A nanobody against a bacterial HicB-like antitoxin

The target is a bacterial HicB-like antitoxin domain-containing protein, with the sequence: MHYAIVIEKAEGDYSAYAPNLPGCVTTGATIKEVEQNMKEAIALHLEGLREEGLPVPDSTTNCEYIEA

The starting nanobody, numbered sequentially rather than by an antibody scheme, is: QVQLQESGGGLVMTGGSLRLSCAVSGRTDNITVYAWFRQAPGKEREFVSGMWTRSSYSYSADSVKDRFTISRDKTKNTVYLQMNSLKPEDTAVYYCAAVDAKPYALIQRLRWYDYWGQGTQVTVSS

Predicted structure:
Amino acid sequence: MHYAIVIEKAEGDYSAYAPNLPGCVTTGATIKEVEQNMKEAIALHLEGLREEGLPVPDSTTNCEYIEA
Amino acid sequence: QVQLQESGGGLVMTGGSLRLSCAVSGRTDNITVYAWFRQAPGKEREFVSGMWTRSSYSYSADSVKDRFTISRDKTKNTVYLQMNSLKPEDTAVYYCAAVDAKPYALIQRLRWYDYWGQGTQVTVSS
Repeated sequence: MHYAIVIEKAEGDYSAYAPNLPGCVTTGATIKEVEQNMKEAIALHLEGLREEGLPVPDSTTNCEYIEA
Repeated sequence: QVQLQESGGGLVMTGGSLRLSCAVSGRTDNITVYAWFRQAPGKEREFVSGMWTRSSYSYSADSVKDRFTISRDKTKNTVYLQMNSLKPEDTAVYYCAAVDAKPYALIQRLRWYDYWGQGTQVTVSS
């Protein structure tokens, strides 16, 4: 299963969040580090949902770049 | 160490507004999340609203998302919760909380928070 993430440049590093998993946030010095941290954060979020017996959210966000 | 001190609670009528403040002191340069939680009598502490300090990302519980706004004034080292359109069910003790030095967090999860204030009472009457 794949979840979209949004990566933003911050002061000297990067941050990211997952639109379909509210509350999952990360930071990292490089985009690759942010992606690795996001994998861990998503895994923990999904594990928590399963432990509470809650449904796993659908991956419904589709992202596109549009030429302006 | 980080200290959090809430203020601004009180009695307010249904439909009214209130702004809570959280004064932050100590070593704050590594704080990654600020959030507000609340606890009504006989209930568990629940997430209200939180913000990531490294971006403009914020997230609020569905029950308050169109009525409450978290914000921060870096020059005053103060975190705010603007509460509009208050309802009796918003009555609770409100707590400010912070996450220290973590590369990721699940901001609605109480277990991630390292520092807590002592709370401020908000009472919404009809």

None of these binders has been made or tested, and all structures and binding effects are predictions.

The first step mutates the binder's Ser55 to Asp, Tyr104 to Gly and Arg109 to Lys. In CDR2, Ser55 grazes target Glu8 and Ser15. In CDR3, Arg109 pairs with target Glu52, while Tyr104 lies against target Thr26 and helix residues Asn37, Glu40, Ala41 and Leu44, hydrogen-bonding to Glu40. Carrying these mutations, the binder has a weaker predicted interaction than the current lead, the starting design. No reliable pose emerges. Glycine's flexibility, or aspartate's charge near Glu8, may be responsible.

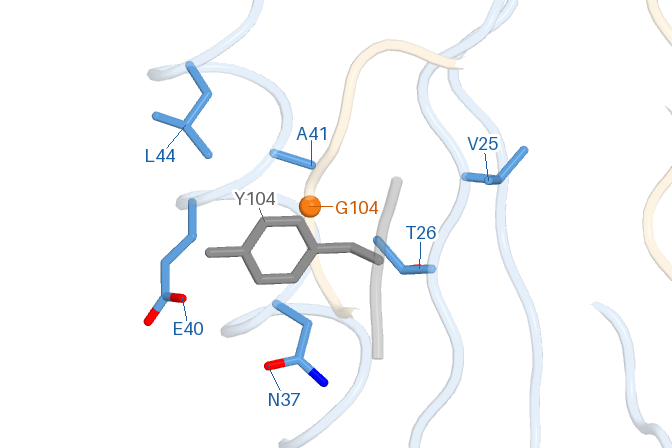
Tyr104 to Gly near target Thr26, Glu40 and Leu44, overlaid on the earlier pose, with the old side chain gray, the new residue orange and the target blue. In every panel, a dashed line is a polar contact in that particular model; some don't hold up in repeat predictions, and the text doesn't count them.

The next step changes Tyr57 to Phe, Tyr59 to Lys and Tyr104 to Gly. In CDR2, Tyr57 rests on target Tyr17 and Val25 and hydrogen-bonds to the Gly23 backbone; Tyr59 covers target Pro22. When these mutations enter the current lead, predicted binding weakens. The pose is uncertain, though phenylalanine necessarily lacks tyrosine's hydrogen-bonding hydroxyl.

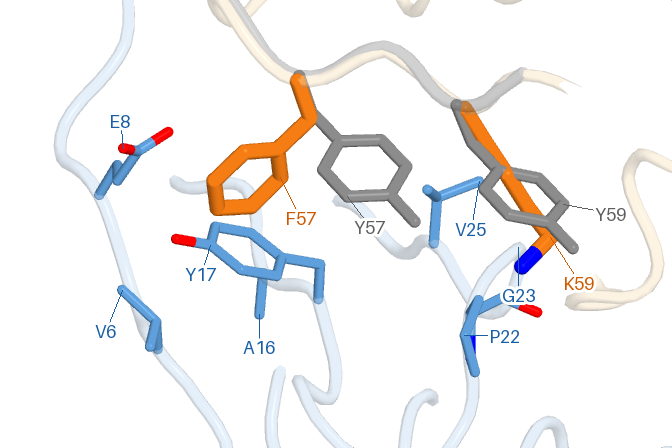
Tyr57 to Phe and Tyr59 to Lys near target Tyr17, Pro22 and Gly23, overlaid on the earlier pose.

Arg54 to Lys, Tyr104 to Ala and Trp112 to Phe follow. Arg54 bonds to target Asp13 and the Glu11 backbone, and Trp112 leans on target Leu44. If these changes are made, the binder is expected to bind equally well, so the lead stays. Lys54 only brushes the target, Phe112 keeps Leu44, and Ala104 retains just Ala41. The tyrosine ring appears dispensable, although new contacts, binder Trp52 with target Ser15 and binder Arg109 with target Glu51, may compensate.

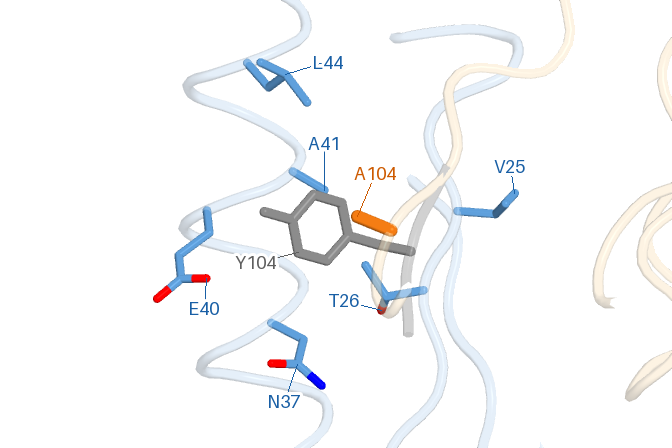
Tyr104 to Ala near target Thr26, Ala41 and Leu44.

Another step takes Tyr57 to Gly, Tyr104 to Pro and Arg109 to Tyr, altering contacts with target Tyr17, the helix and Glu52, respectively. This binder's modelled interaction is weaker than the current lead's. It has no dependable pose. Proline may distort the neighboring CDR3 backbone, where binder Pro103, Ala105 and Ile107 hydrogen-bond to the main chain of target Thr27, Val25 and Gly23.

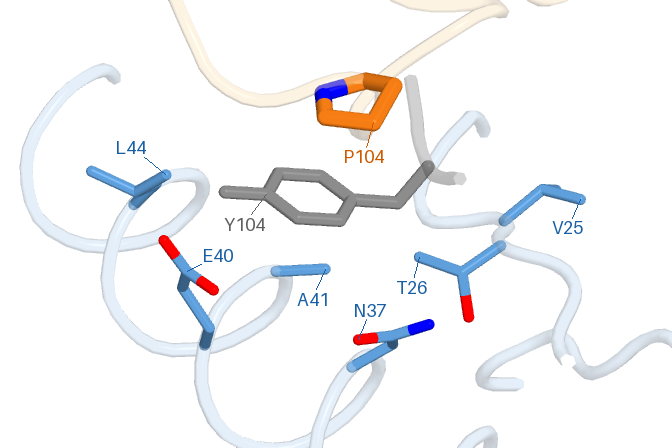
Tyr104 to Pro near target Val25, Thr26 and Ala41.

Next come Ser55 to Ala, Leu106 to Phe and Arg109 to Gly. Leu106 nestles against target Cys24, Leu44 and His45, while the other two meet target Ser15 and Glu52. With these introduced, predicted binding is essentially unchanged, and the lead is kept. The pose shifts, Phe106 moves along the target helix to His45, Gly48 and Leu49, and Gly109 makes no lasting contact. The Glu52 salt bridge seems optional in this arrangement.

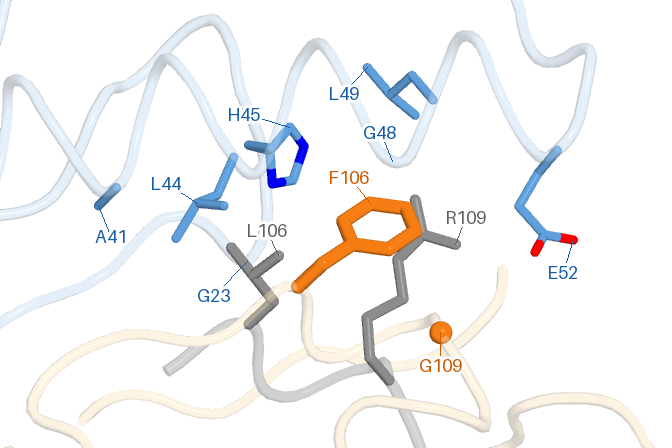
Leu106 to Phe and Arg109 to Gly near target His45, Leu49 and Glu52.

Tyr59 to Leu, Tyr104 to Gly and Leu106 to Ile then alter the residues on target Pro22 and the helix. If they are made, the binder is predicted to bind worse. No convincing pose forms. Every Gly104 variant has now fallen behind while the alanine variant has not, hinting that glycine leaves the loop too mobile.

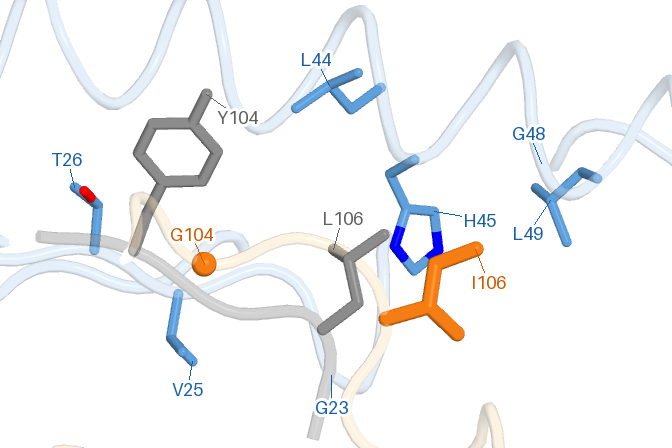
Tyr104 to Gly and Leu106 to Ile near target Thr26, Leu44 and His45.

The following step stays within CDR2: Arg54 to Lys, Ser55 to Leu and Tyr57 to Met, facing target Asp13, Ser15 and Tyr17. Carrying these, the binder forms a weaker computed interaction than the current lead. Its placement is unresolved. Since Lys54 was tolerated earlier, suspicion falls on the bulkier Leu55 or the missing tyrosine.

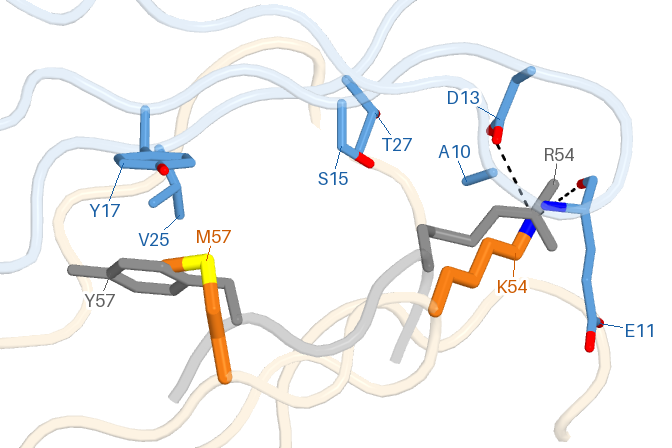
Arg54 to Lys and Tyr57 to Met near target Asp13, Tyr17 and Val25.

Tyr59 to Gly, Pro103 to Leu and Tyr104 to Asn affect contacts with target Pro22, the Thr27 backbone and the helix. When they are introduced, modelled binding is weakened. No pose can be trusted, but losing proline's rigidity could loosen the backbone pairing.

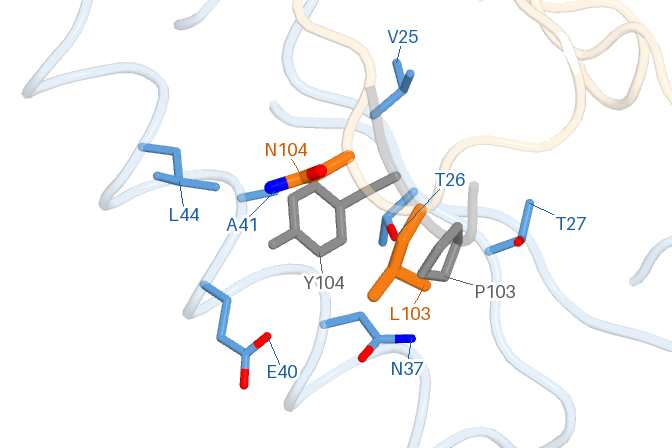
Tyr104 to Asn and Pro103 to Leu near target Thr27, Asn37 and Ala41.

Arg54 to Asn, Tyr59 to Trp and Ile107 to His come next. The first two contact target Asp13 and Pro22, and Ile107 sits on target Gly23 and Val25. If these mutations are made, binding is expected to be worse. The complex is poorly defined. Asparagine cannot form a salt bridge, and polar histidine may suit Val25 badly.

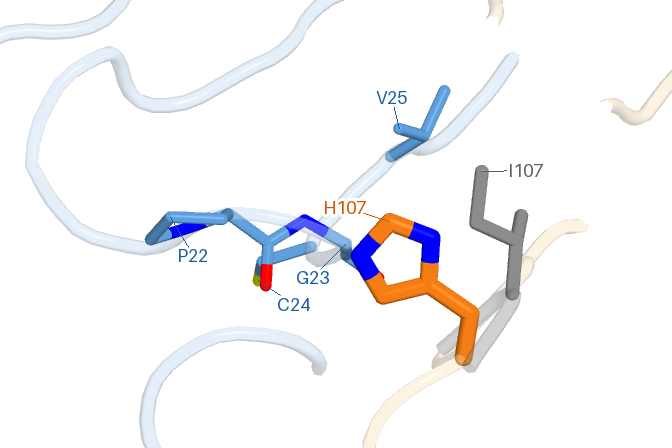
Ile107 to His near target Gly23 and Val25.

A step within CDR3 changes Tyr104 to Ile, Ala105 to Val and Ile107 to Met. Tyr104 faces the target helix, and the others pair with the backbone of target Val25 and Gly23. Carrying these mutations, the binder has a far stronger predicted interaction and becomes the current lead. Ile104 keeps target Thr26, Asn37, Glu40 and Ala41, Val105 adds packing against Val25, and Met107 preserves its predecessor's contacts. Binder Gln108 switches its hydrogen bond from target Pro22 to His45. Better nonpolar fit around intact backbone bonds is a plausible cause, though no single mutation can be credited.

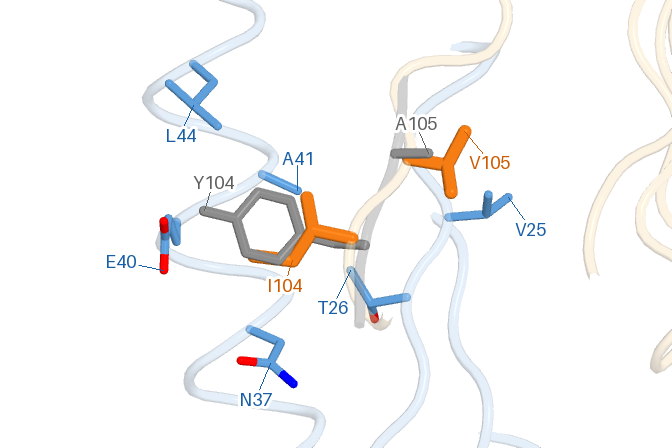
Tyr104 to Ile and Ala105 to Val near target Val25, Thr26 and Ala41.

Trp52 to Tyr, Tyr57 to Phe and Val105 to Ser all alter residues touching target Val25; Trp52, in CDR2, also covers target Ser15, Thr26 and Thr27. When they enter the new lead, predicted binding is greatly weakened. Tyr52 and Ser105 gain hydrogen bonds to target Ser15 and Val25, but Phe57 loses the Gly23 bond, and neither it nor Ser105 packs against Val25. The polar gains apparently cannot repay these losses.

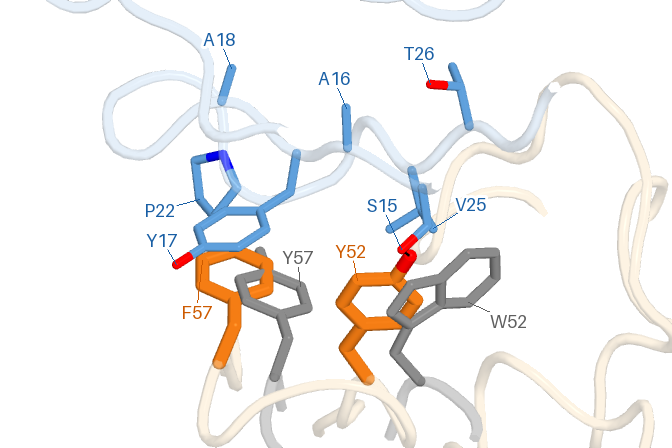
Trp52 to Tyr and Tyr57 to Phe near target Ser15, Tyr17 and Val25.

Pro103 to Gln, Ile104 to Asp and Leu106 to Gln change the stretch lying along target Thr27 and the helix. If they are made, the binder is expected to bind far worse. Each new residue finds a hydrogen bond, but the backbone bond to Thr27 disappears, position 106 leaves target Cys24 and Leu44, and Asp104 sits near target Glu40. Charge repulsion and the cost of stripping water from polar groups probably both contribute.

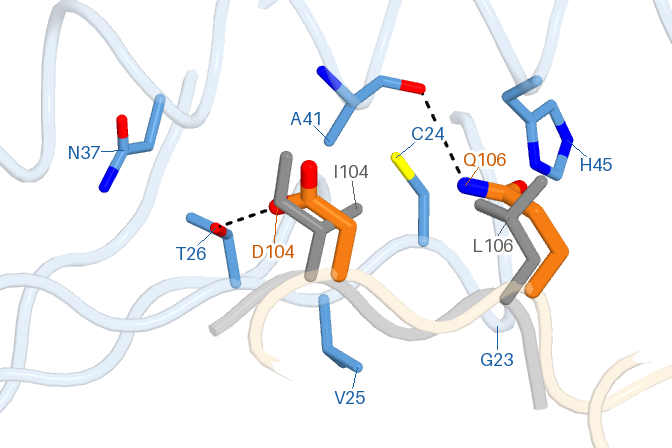
Ile104 to Asp and Leu106 to Gln near target Thr26, Ala41 and His45.

The next step makes Arg54 to Leu, Tyr57 to Phe and Ile104 to Val, at contacts with target Asp13, Gly23 and the helix. The resulting binder's computed interaction is much weaker than the current lead's. Most packing survives, but Leu54 forfeits the salt bridge, Phe57 loses the backbone bond and Val104 no longer reaches target Glu40. Packing alone seems insufficient.

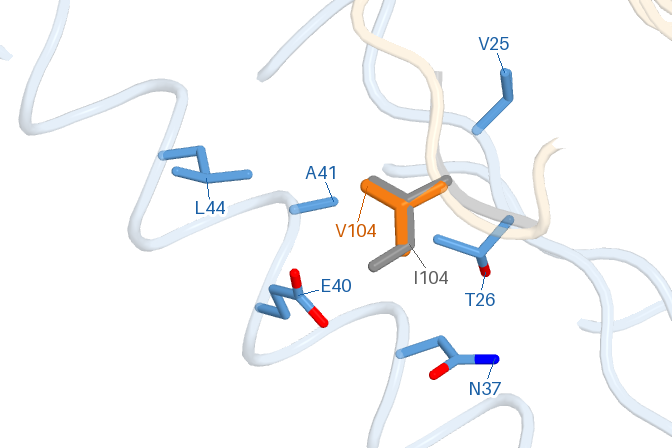
Ile104 to Val near target Thr26, Glu40 and Ala41.

Tyr57 to Phe, Ile104 to Phe and Met107 to Tyr alter residues on target Tyr17, Ala41 and Val25, respectively. When they are introduced, predicted binding falls sharply. No credible pose remains. Position 104 has held a ring before, so crowding at 107 or the missing hydroxyl at 57 may matter more.

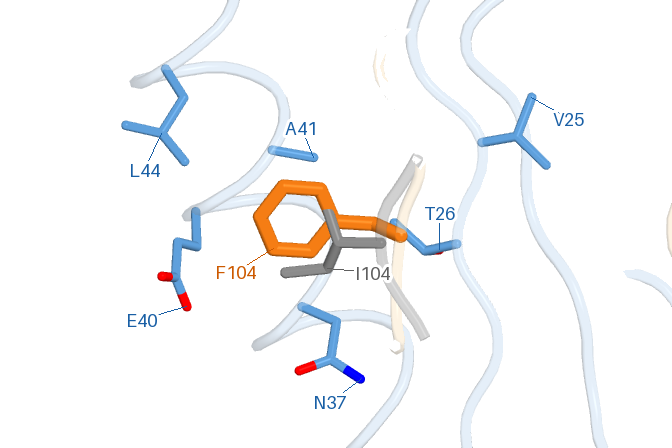
Ile104 to Phe near target Thr26, Glu40 and Ala41.

Trp52 to Thr, Pro103 to Trp and Val105 to Trp change residues lining target Val25 to Thr27. If these are made, the binder is predicted to bind far worse. Thr52 keeps only Val25, Trp103 meets target Thr26 and Asn37, and Trp105 turns to the helix. Binder Ile104 takes over the Val25 backbone bond and loses most of its packing, suggesting that the large rings push the loop out of register.

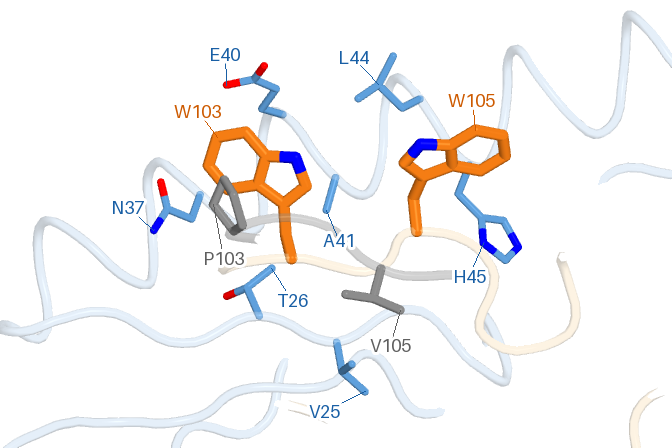
Val105 to Trp and Pro103 to Trp near target Val25, Asn37 and Leu44, with the old binder overlaid on the new pose.

Tyr59 to Phe, Leu106 to Ser and Arg109 to Lys involve contacts with target Pro22, Leu44 and Glu52. Carrying them, the binder has a much weaker modelled interaction than the current lead. The pose is indeterminate. Two changes are conservative, making small, polar serine at a hydrophobic patch the likeliest cause.

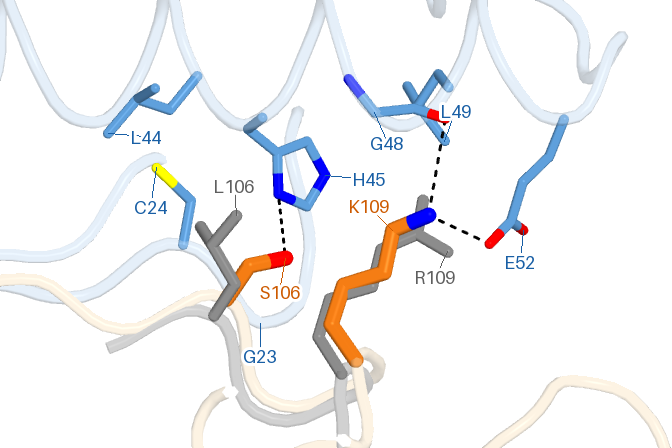
Leu106 to Ser and Arg109 to Lys near target Leu44, His45 and Glu52.

Trp52 to Met, Arg54 to Lys and Ala101 to Asn follow. Trp52 spans target Ser15 and Val25 to Thr27, Arg54 meets target Asp13 and Thr27, and Ala101 in CDR3 has no stable contact. When these are introduced, predicted binding improves, and the variant becomes the current lead. Met52 keeps Ser15 and Val25, Lys54 keeps the Asp13 salt bridge, and Asn101 stays clear. Binder Val105 loses its Val25 packing, and Gln108 its bond to target His45. The contacts do not explain the gain.

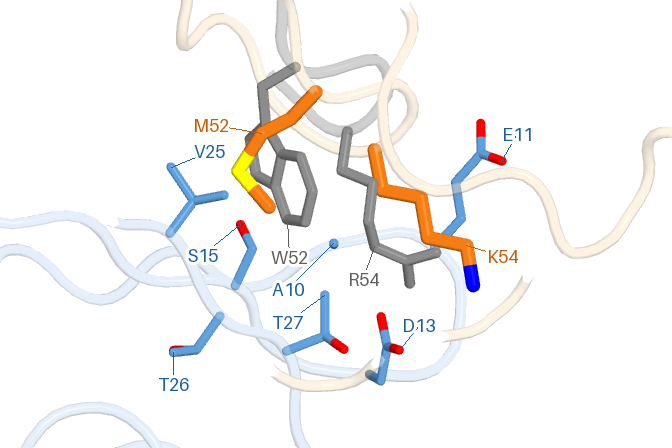
Trp52 to Met and Arg54 to Lys near target Asp13, Ser15 and Val25.

Another step combines Thr32 to Ile in CDR1, Ser56 to Thr in CDR2 and Trp112 to Phe. Thr32 has no steady partner, Ser56 skims target Glu8 and Trp112 rests on target Leu44. If these are made, the binder is expected to bind about equally well, so they are not kept. Ile32 reaches target Thr27 and Thr56 still skims Glu8, while Phe112 scarcely meets Leu44. Small gains and losses may cancel.

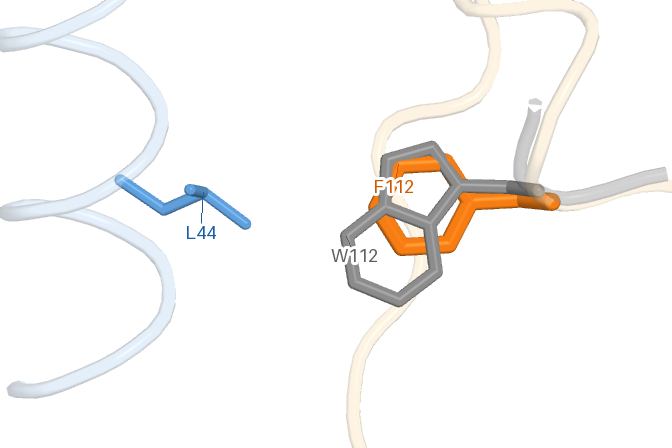
Trp112 to Phe beside target Leu44.

The best design carries Met52, Lys54, Asn101, Ile104, Val105 and Met107. It has a confidently modelled interface and is predicted to bind far better than the start. Its sequence is: QVQLQESGGGLVMTGGSLRLSCAVSGRTDNITVYAWFRQAPGKEREFVSGMMTKSSYSYSADSVKDRFTISRDKTKNTVYLQMNSLKPEDTAVYYCAAVDNKPIVLMQRLRWYDYWGQGTQVTVSS

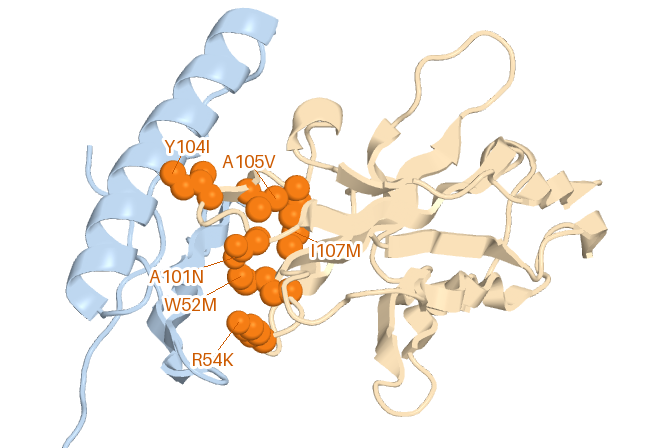
The final complex, with the target pale blue, the binder pale orange and side chains that differ from the start as orange spheres.

The predictions favor a CDR3 whose positions 103, 105 and 107 pair with the backbone of target Thr27, Val25 and Gly23. Proline suits 103, isoleucine 104, valine 105 and methionine 107, while 106 favors a sizeable hydrophobic residue, such as leucine, against the target helix. In CDR2, they favor methionine at 52 over target Val25, a positive charge at 54 for target Asp13, and tyrosines at 57 and 59 near target Tyr17, Pro22 and Gly23. Binder Arg109 and Trp112 appear more negotiable.

Although the mutations were always made in groups, the predictions argue against glycine or a negative charge at 104, polar residues at 106, large rings at 103, 105 or 107, and removing the Tyr57 hydroxyl.